User: The target is a PH domain-containing protein from Digenea.

Target sequence: MQKSIRANEHQLYYLVNKARENGLAKLSGNLWKRSLDTGKWQLRYFILYQNLLFYFDGERAERPSGVIFLESSYCEPNVNLKSGRDDKTGGQQGNYFTISYRKEGVRQYDLRADTEEECFMWVDAINGASMRLPHQCPLTT

Starting nanobody, numbered sequentially along the chain: QVQLVESGGGLVQPGRSLRLSCAASGYSLKYLNVAWYRQAPGKQRELVASINHNGRANYADSVKGRFTISRDNGKNTVYLQMNSLKPEDTAVYYCNVPAFDYWGQGTQVTVSS

Advisor: All structures and binding outcomes here are computed, and none has been tested by experiment.

User: Does Y27R with N58Y hurt binding?

Advisor: No, the pair is predicted to help. In CDR1, Tyr27 rests against the target's Met121, while Arg27 forms a salt bridge with Asp124 on the same helix. In CDR2, Asn58 only grazes the target's Asn22, whereas the larger Tyr58 packs against Glu21 and Asn22. Either could explain the gain, and both enter the baseline, the best design so far.

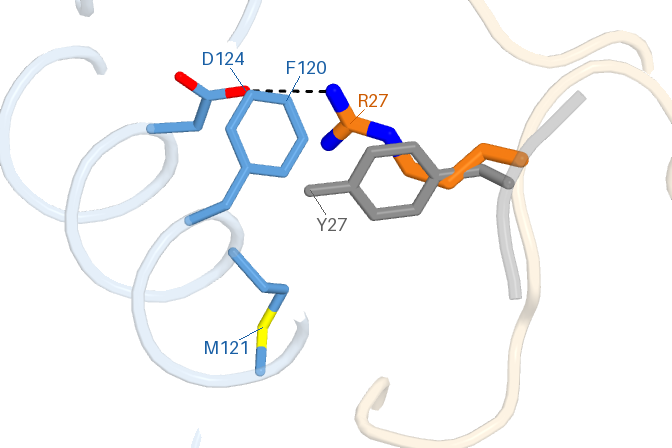
Y27R near the target's Phe120, Met121 and Asp124, with the old side chain gray, the new one orange and target residues blue. Each close-up shows one of several predicted models, with close polar atoms joined by dashes; the text counts only contacts that most of the models share.

User: How do Y31Q and S50D together change affinity?

Advisor: They probably lower it sharply, and no reliable complex emerges. Tyr31 in CDR1 hydrogen-bonds to the target's Thr115 and lies against helical Glu117, Glu118 and Met121. Ser50 in CDR2 hydrogen-bonds to the target's Gly23 backbone. Losing the ring or burying a charge could each be responsible.

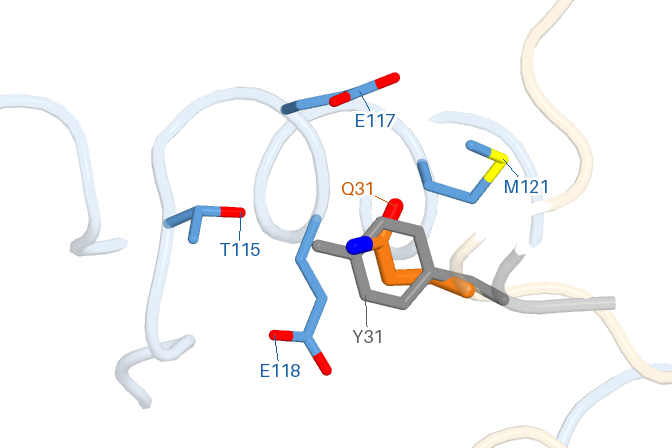
Y31Q with the target's Thr115, Glu117, Glu118 and Met121.

User: Does S28A give the target a stronger partner than the baseline?

Advisor: No, an equivalent one in the predictions. Serine and alanine at this CDR1 position both just brush the target's Glu117, so the hydroxyl seems dispensable. The baseline keeps serine.

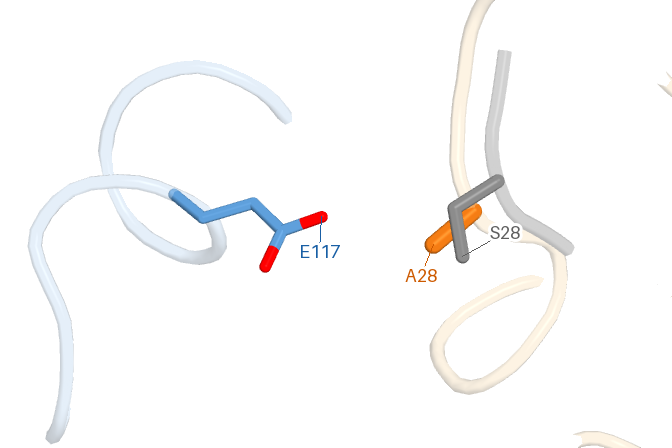
S28A with the target's Glu117.

User: Tighter or looser binding after F100L?

Advisor: Looser, as modelled. Phe100 in CDR3 covers the target's helical Asp124 and Ala125. Leucine reaches only Asp124, although the binder's Ala99 gains contact with the target's Leu27. A broad, flat ring likely covers this surface better.

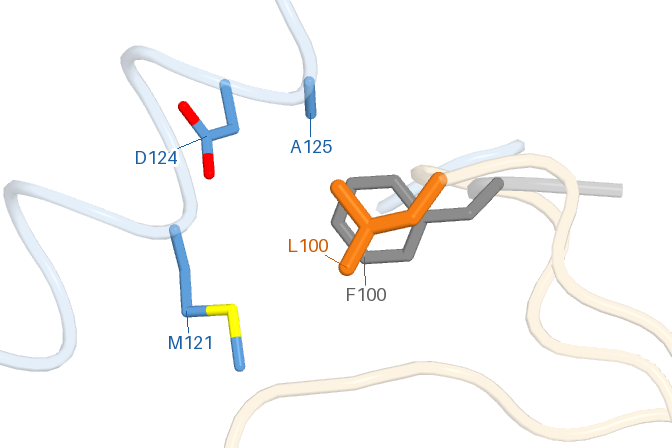
F100L with the target's Met121, Asp124 and Ala125.

User: Does P98S raise, lower or preserve binding?

Advisor: It is predicted to lower it. Pro98 in CDR3 packs against Lys26 on a target strand, while serine only skims Ala25 and Lys26. The small polar side chain probably offers too little nonpolar surface.

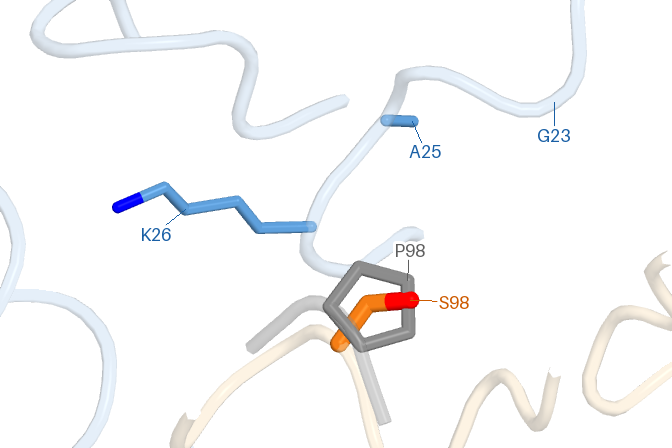
P98S with the target's Gly23, Ala25 and Lys26.

User: Would R27Q with F100V hurt binding?

Advisor: Yes, predicted binding suffers badly, with no dependable binding mode. Neutral glutamine cannot form Arg27's salt bridge to the target's Asp124, and valine has much less surface than Phe100 to lay over Asp124 and Ala125. Both substitutions may weaken the hold on this helix.

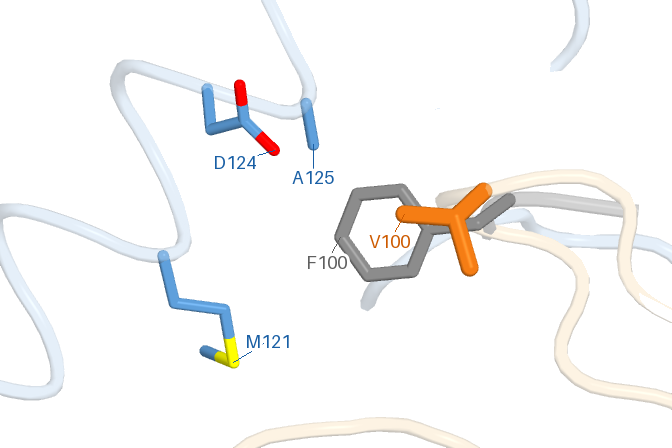
F100V with the target's Met121, Asp124 and Ala125.

User: What do N33S and H53Y do to affinity?

Advisor: They probably reduce it greatly, leaving the complex uncertain. Asn33 in CDR1 sits lightly along the target from Ala25 to Ser28, and His53 in CDR2 hydrogen-bonds to the target's Ser28 backbone. Serine may be too short or tyrosine too bulky for this strand, but their effects cannot be separated.

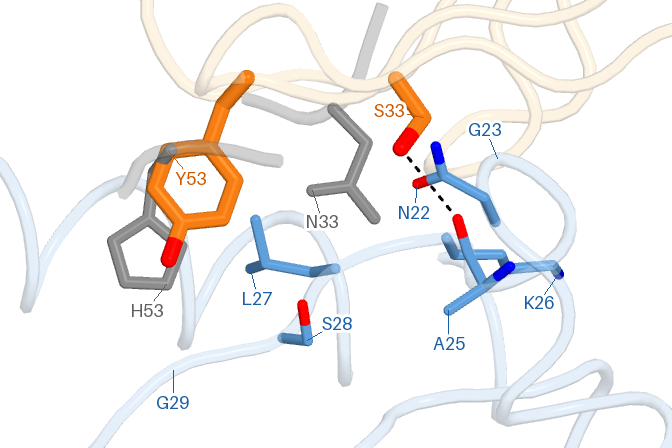
N33S and H53Y with the target's Asn22, Gly23 and Ala25 through Gly29.

User: Does Y31I with S50L make a stronger partner?

Advisor: No, a far weaker one is predicted, with no trustworthy placement. Isoleucine cannot make Tyr31's hydrogen bond to the target's Thr115, and leucine replaces Ser50's hydroxyl with bulk beside the target's Gly23. Either could be the problem.

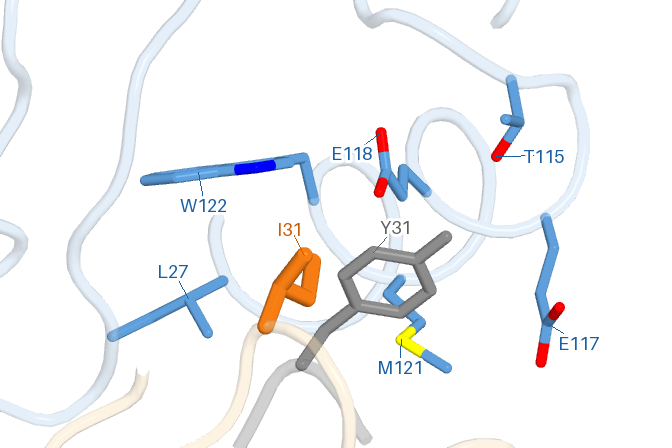
Y31I with the target's Leu27, Thr115, Glu117, Glu118, Met121 and Trp122.

User: Tighter or looser after N52S and P98Y?

Advisor: Much looser in the prediction, which finds no convincing complex. Asn52 in CDR2 has only slight contact with the target's Ser28, Tyr45 and Glu59, while Pro98 packs against its Lys26. Tyrosine may crowd that strand, though the serine could also contribute.

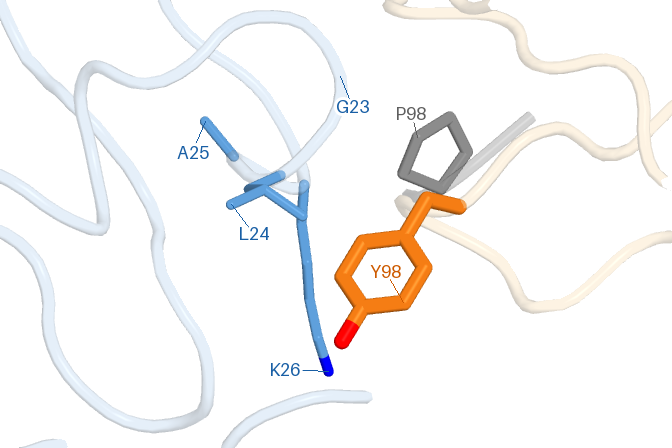
P98Y with the target's Gly23, Leu24, Ala25 and Lys26.

User: Does S28A with P98F raise, lower or preserve binding?

Advisor: It lowers predicted binding. Ala28 still grazes the target's Glu117, Phe98 packs on its Lys26 as proline does, and the binder's His53 gains contacts with the target's Ser28. These contacts do not explain the drop. Since S28A alone is neutral, the aromatic ring is the likely cause.

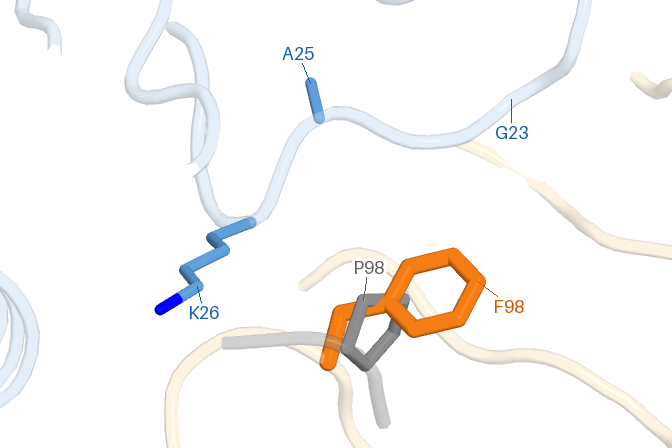
P98F with the target's Gly23, Ala25 and Lys26.

User: Is L32D with R56G harmful to binding?

Advisor: Yes, severely so as modelled, and no credible arrangement remains. Leu32 in CDR1 packs against the target's Met121, and Arg56 in CDR2 forms a salt bridge with its Glu59. A charge is likely unwelcome against methionine, but glycine may also loosen CDR2.

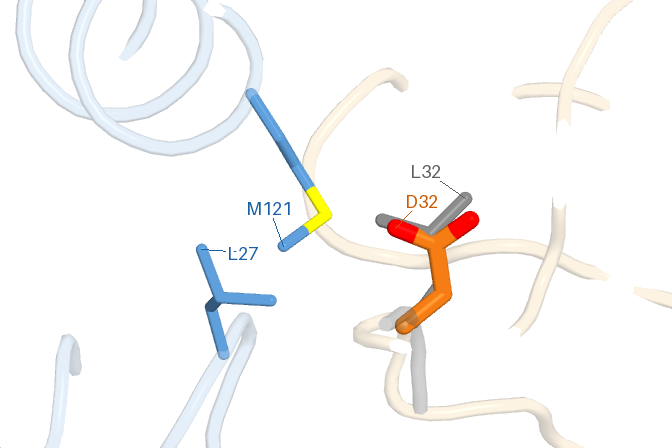
L32D with the target's Leu27 and Met121.

User: How does N52I change affinity?

Advisor: It probably raises it, and Ile52 joins the baseline. Like asparagine, it only lightly touches the target's Ser28, Tyr45 and Glu59. However, the binder's His53 now packs on the target's Ser28, and its Trp103 on the target's Cys137. Isoleucine may help indirectly by settling CDR2.

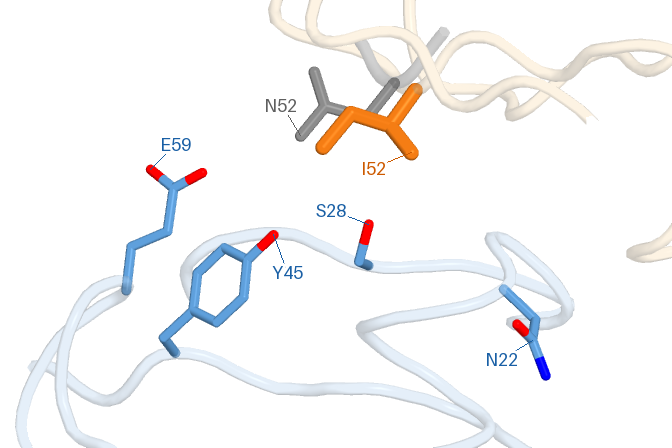
N52I with the target's Asn22, Ser28, Tyr45 and Glu59.

User: Does N33G give a stronger partner?

Advisor: No, a much weaker one by prediction, without a reliable fit. In this baseline, Asn33 hydrogen-bonds to the backbone of Ala25 in a target loop. Glycine removes that side chain and adds flexibility. This lone substitution suggests that Asn33 is an anchor.

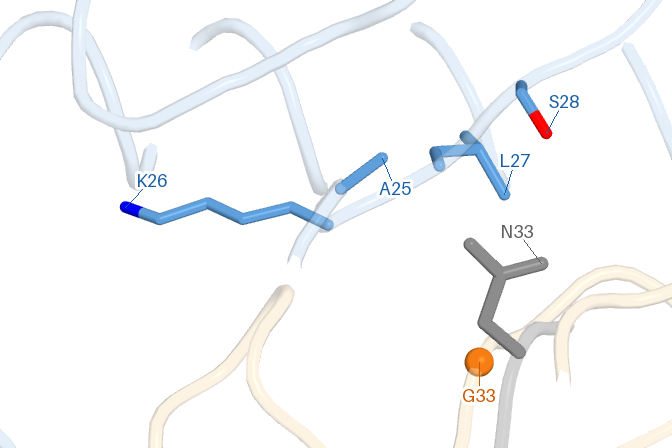
N33G with the target's Ala25, Lys26, Leu27 and Ser28.

User: Tighter or looser with R27Q and Y31K?

Advisor: Neither, in the predictions, so the baseline stands. Gln27 loses the salt bridge to the target's Asp124, and the binder's Trp103 leaves Cys137. Lys31 gives up tyrosine's contacts with the target's Thr115 and Glu117, but still packs on Glu118 and Met121 and forms a salt bridge with Glu118. That may offset the losses.

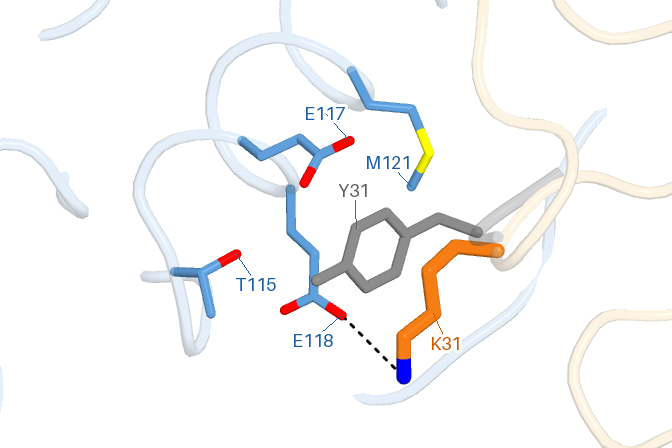
Y31K with the target's Thr115, Glu117, Glu118 and Met121.

User: Does I52V with D101Y raise, lower or preserve binding?

Advisor: It is expected to lower it. The shorter Val52 still brushes the target's Ser28 but no longer Tyr45 or Glu59. In CDR3, Asp101 rests on the target's Cys137, whereas Tyr101 hydrogen-bonds to Lys26 and packs on Lys26 and Arg132. The new contacts bring no net gain, and neither substitution can be singled out.

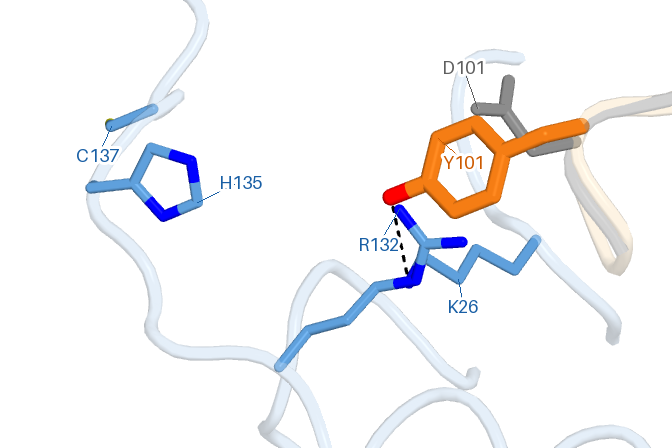
D101Y with the target's Lys26, Arg132, His135 and Cys137.

User: Would S28A with R56D hurt binding?

Advisor: No, it actually improves predicted binding, and both enter the baseline. Ala28 grazes the target's Met121 as well as Glu117. Arg56 pairs with the target's Glu59 but lies near its like-charged Arg60, and Asp56 trades both for an unfavorable charge near Glu59. The binder's His53 gains a hydrogen bond to the target's Tyr45, while its Tyr58 and Trp103 lose Glu21 and Cys137 respectively.

S28A's earlier neutrality points toward R56D, perhaps through relief from Arg60 or a shift in CDR2, but the contacts give no clear explanation.

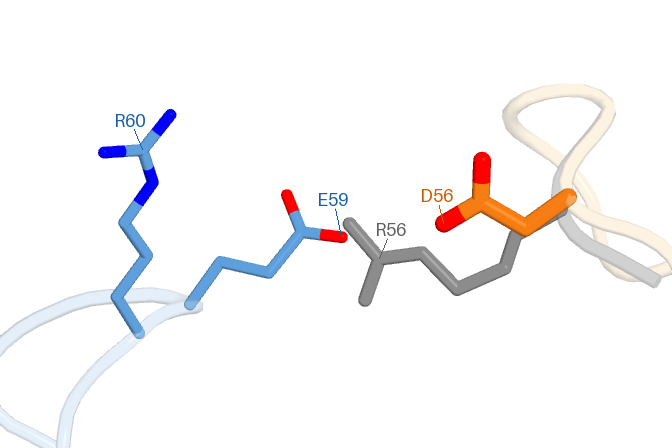
R56D with the target's Glu59 and Arg60.

User: How do D56S and P98L change affinity?

Advisor: They probably leave it unchanged, so neither is kept. Ser56 removes the like charge near the target's Glu59 but makes no lasting contact. Pro98 here only skims the target's Ala25 and Lys26, while Leu98 packs on Leu24 and Lys26. The binder's Ser50 switches its hydrogen bond from the target's Asn22 to Gly23, Asn33 bonds to the target's Ser28, and Tyr58 regains Glu21. Leucine seems tolerated, at least in this pairing.

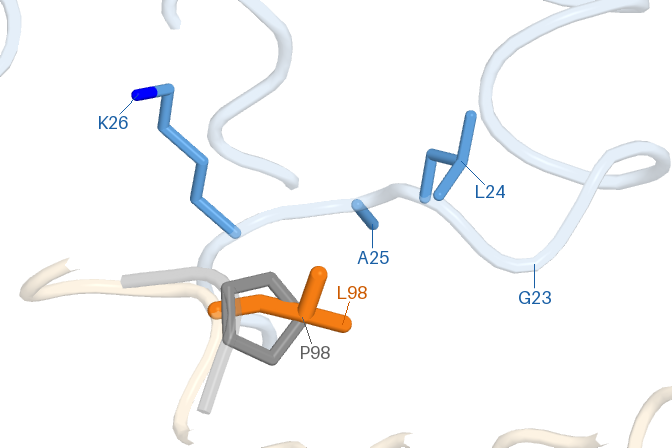
P98L with the target's Gly23, Leu24, Ala25 and Lys26.

User: Does Y31H with A99D make a stronger partner?

Advisor: No, a far weaker one is computed, with no dependable complex. Histidine may fall short of Tyr31's reach to the target's Thr115. Ala99 in CDR3 packs on the target's Lys26 and shares a backbone-to-backbone hydrogen bond with it, a close fit that aspartate could disrupt. Either may account for the loss.

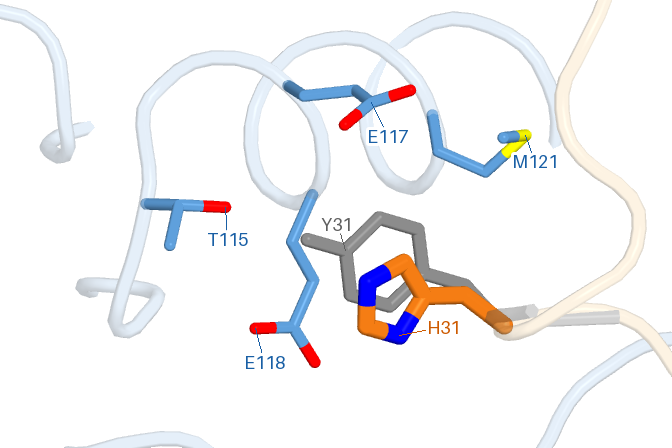
Y31H laid onto the earlier design's pose, with the target's Thr115, Glu117, Glu118 and Met121.

User: Which design is best overall, and what does this target want?

Advisor: The mutant carrying Y27R, S28A, N52I, R56D and N58Y has a confidently modelled interface and far better predicted binding than the start.

Its sequence: QVQLVESGGGLVQPGRSLRLSCAASGRALKYLNVAWYRQAPGKQRELVASIIHNGDAYYADSVKGRFTISRDNGKNTVYLQMNSLKPEDTAVYYCNVPAFDYWGQGTQVTVSS

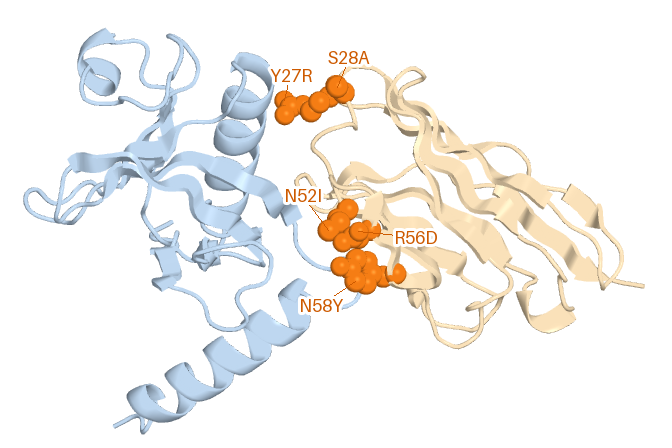
The final complex, with the target pale blue, the binder pale orange and side chains that differ from the start as orange spheres.

On the target's helix, the predictions favor nonpolar cover for Met121 from the binder's Tyr31, Leu32 and Phe100, with the ring at 100 preferred over leucine. They also favor a positive charge toward the helix's acidic residues, from Arg27 to Asp124, with Lys31 to Glu118 a possible alternative.

Along the target's Asn22 to Gly29, they favor hydrogen bonds to the backbone from the binder's Asn33, Ser50 and Ala99, and packing from Ile52, His53 and Tyr58. His53 and Asn54 also hydrogen-bond to the target's Tyr45 and Glu59. Binder position 56 needs no salt bridge, and 98 seems to suit proline or leucine.

The predictions argue against glycine at binder position 33, a smaller side chain at 100, and serine or aromatics at 98. Aspartate at 32, 50 or 99 also looks risky, though each appears only alongside another substitution.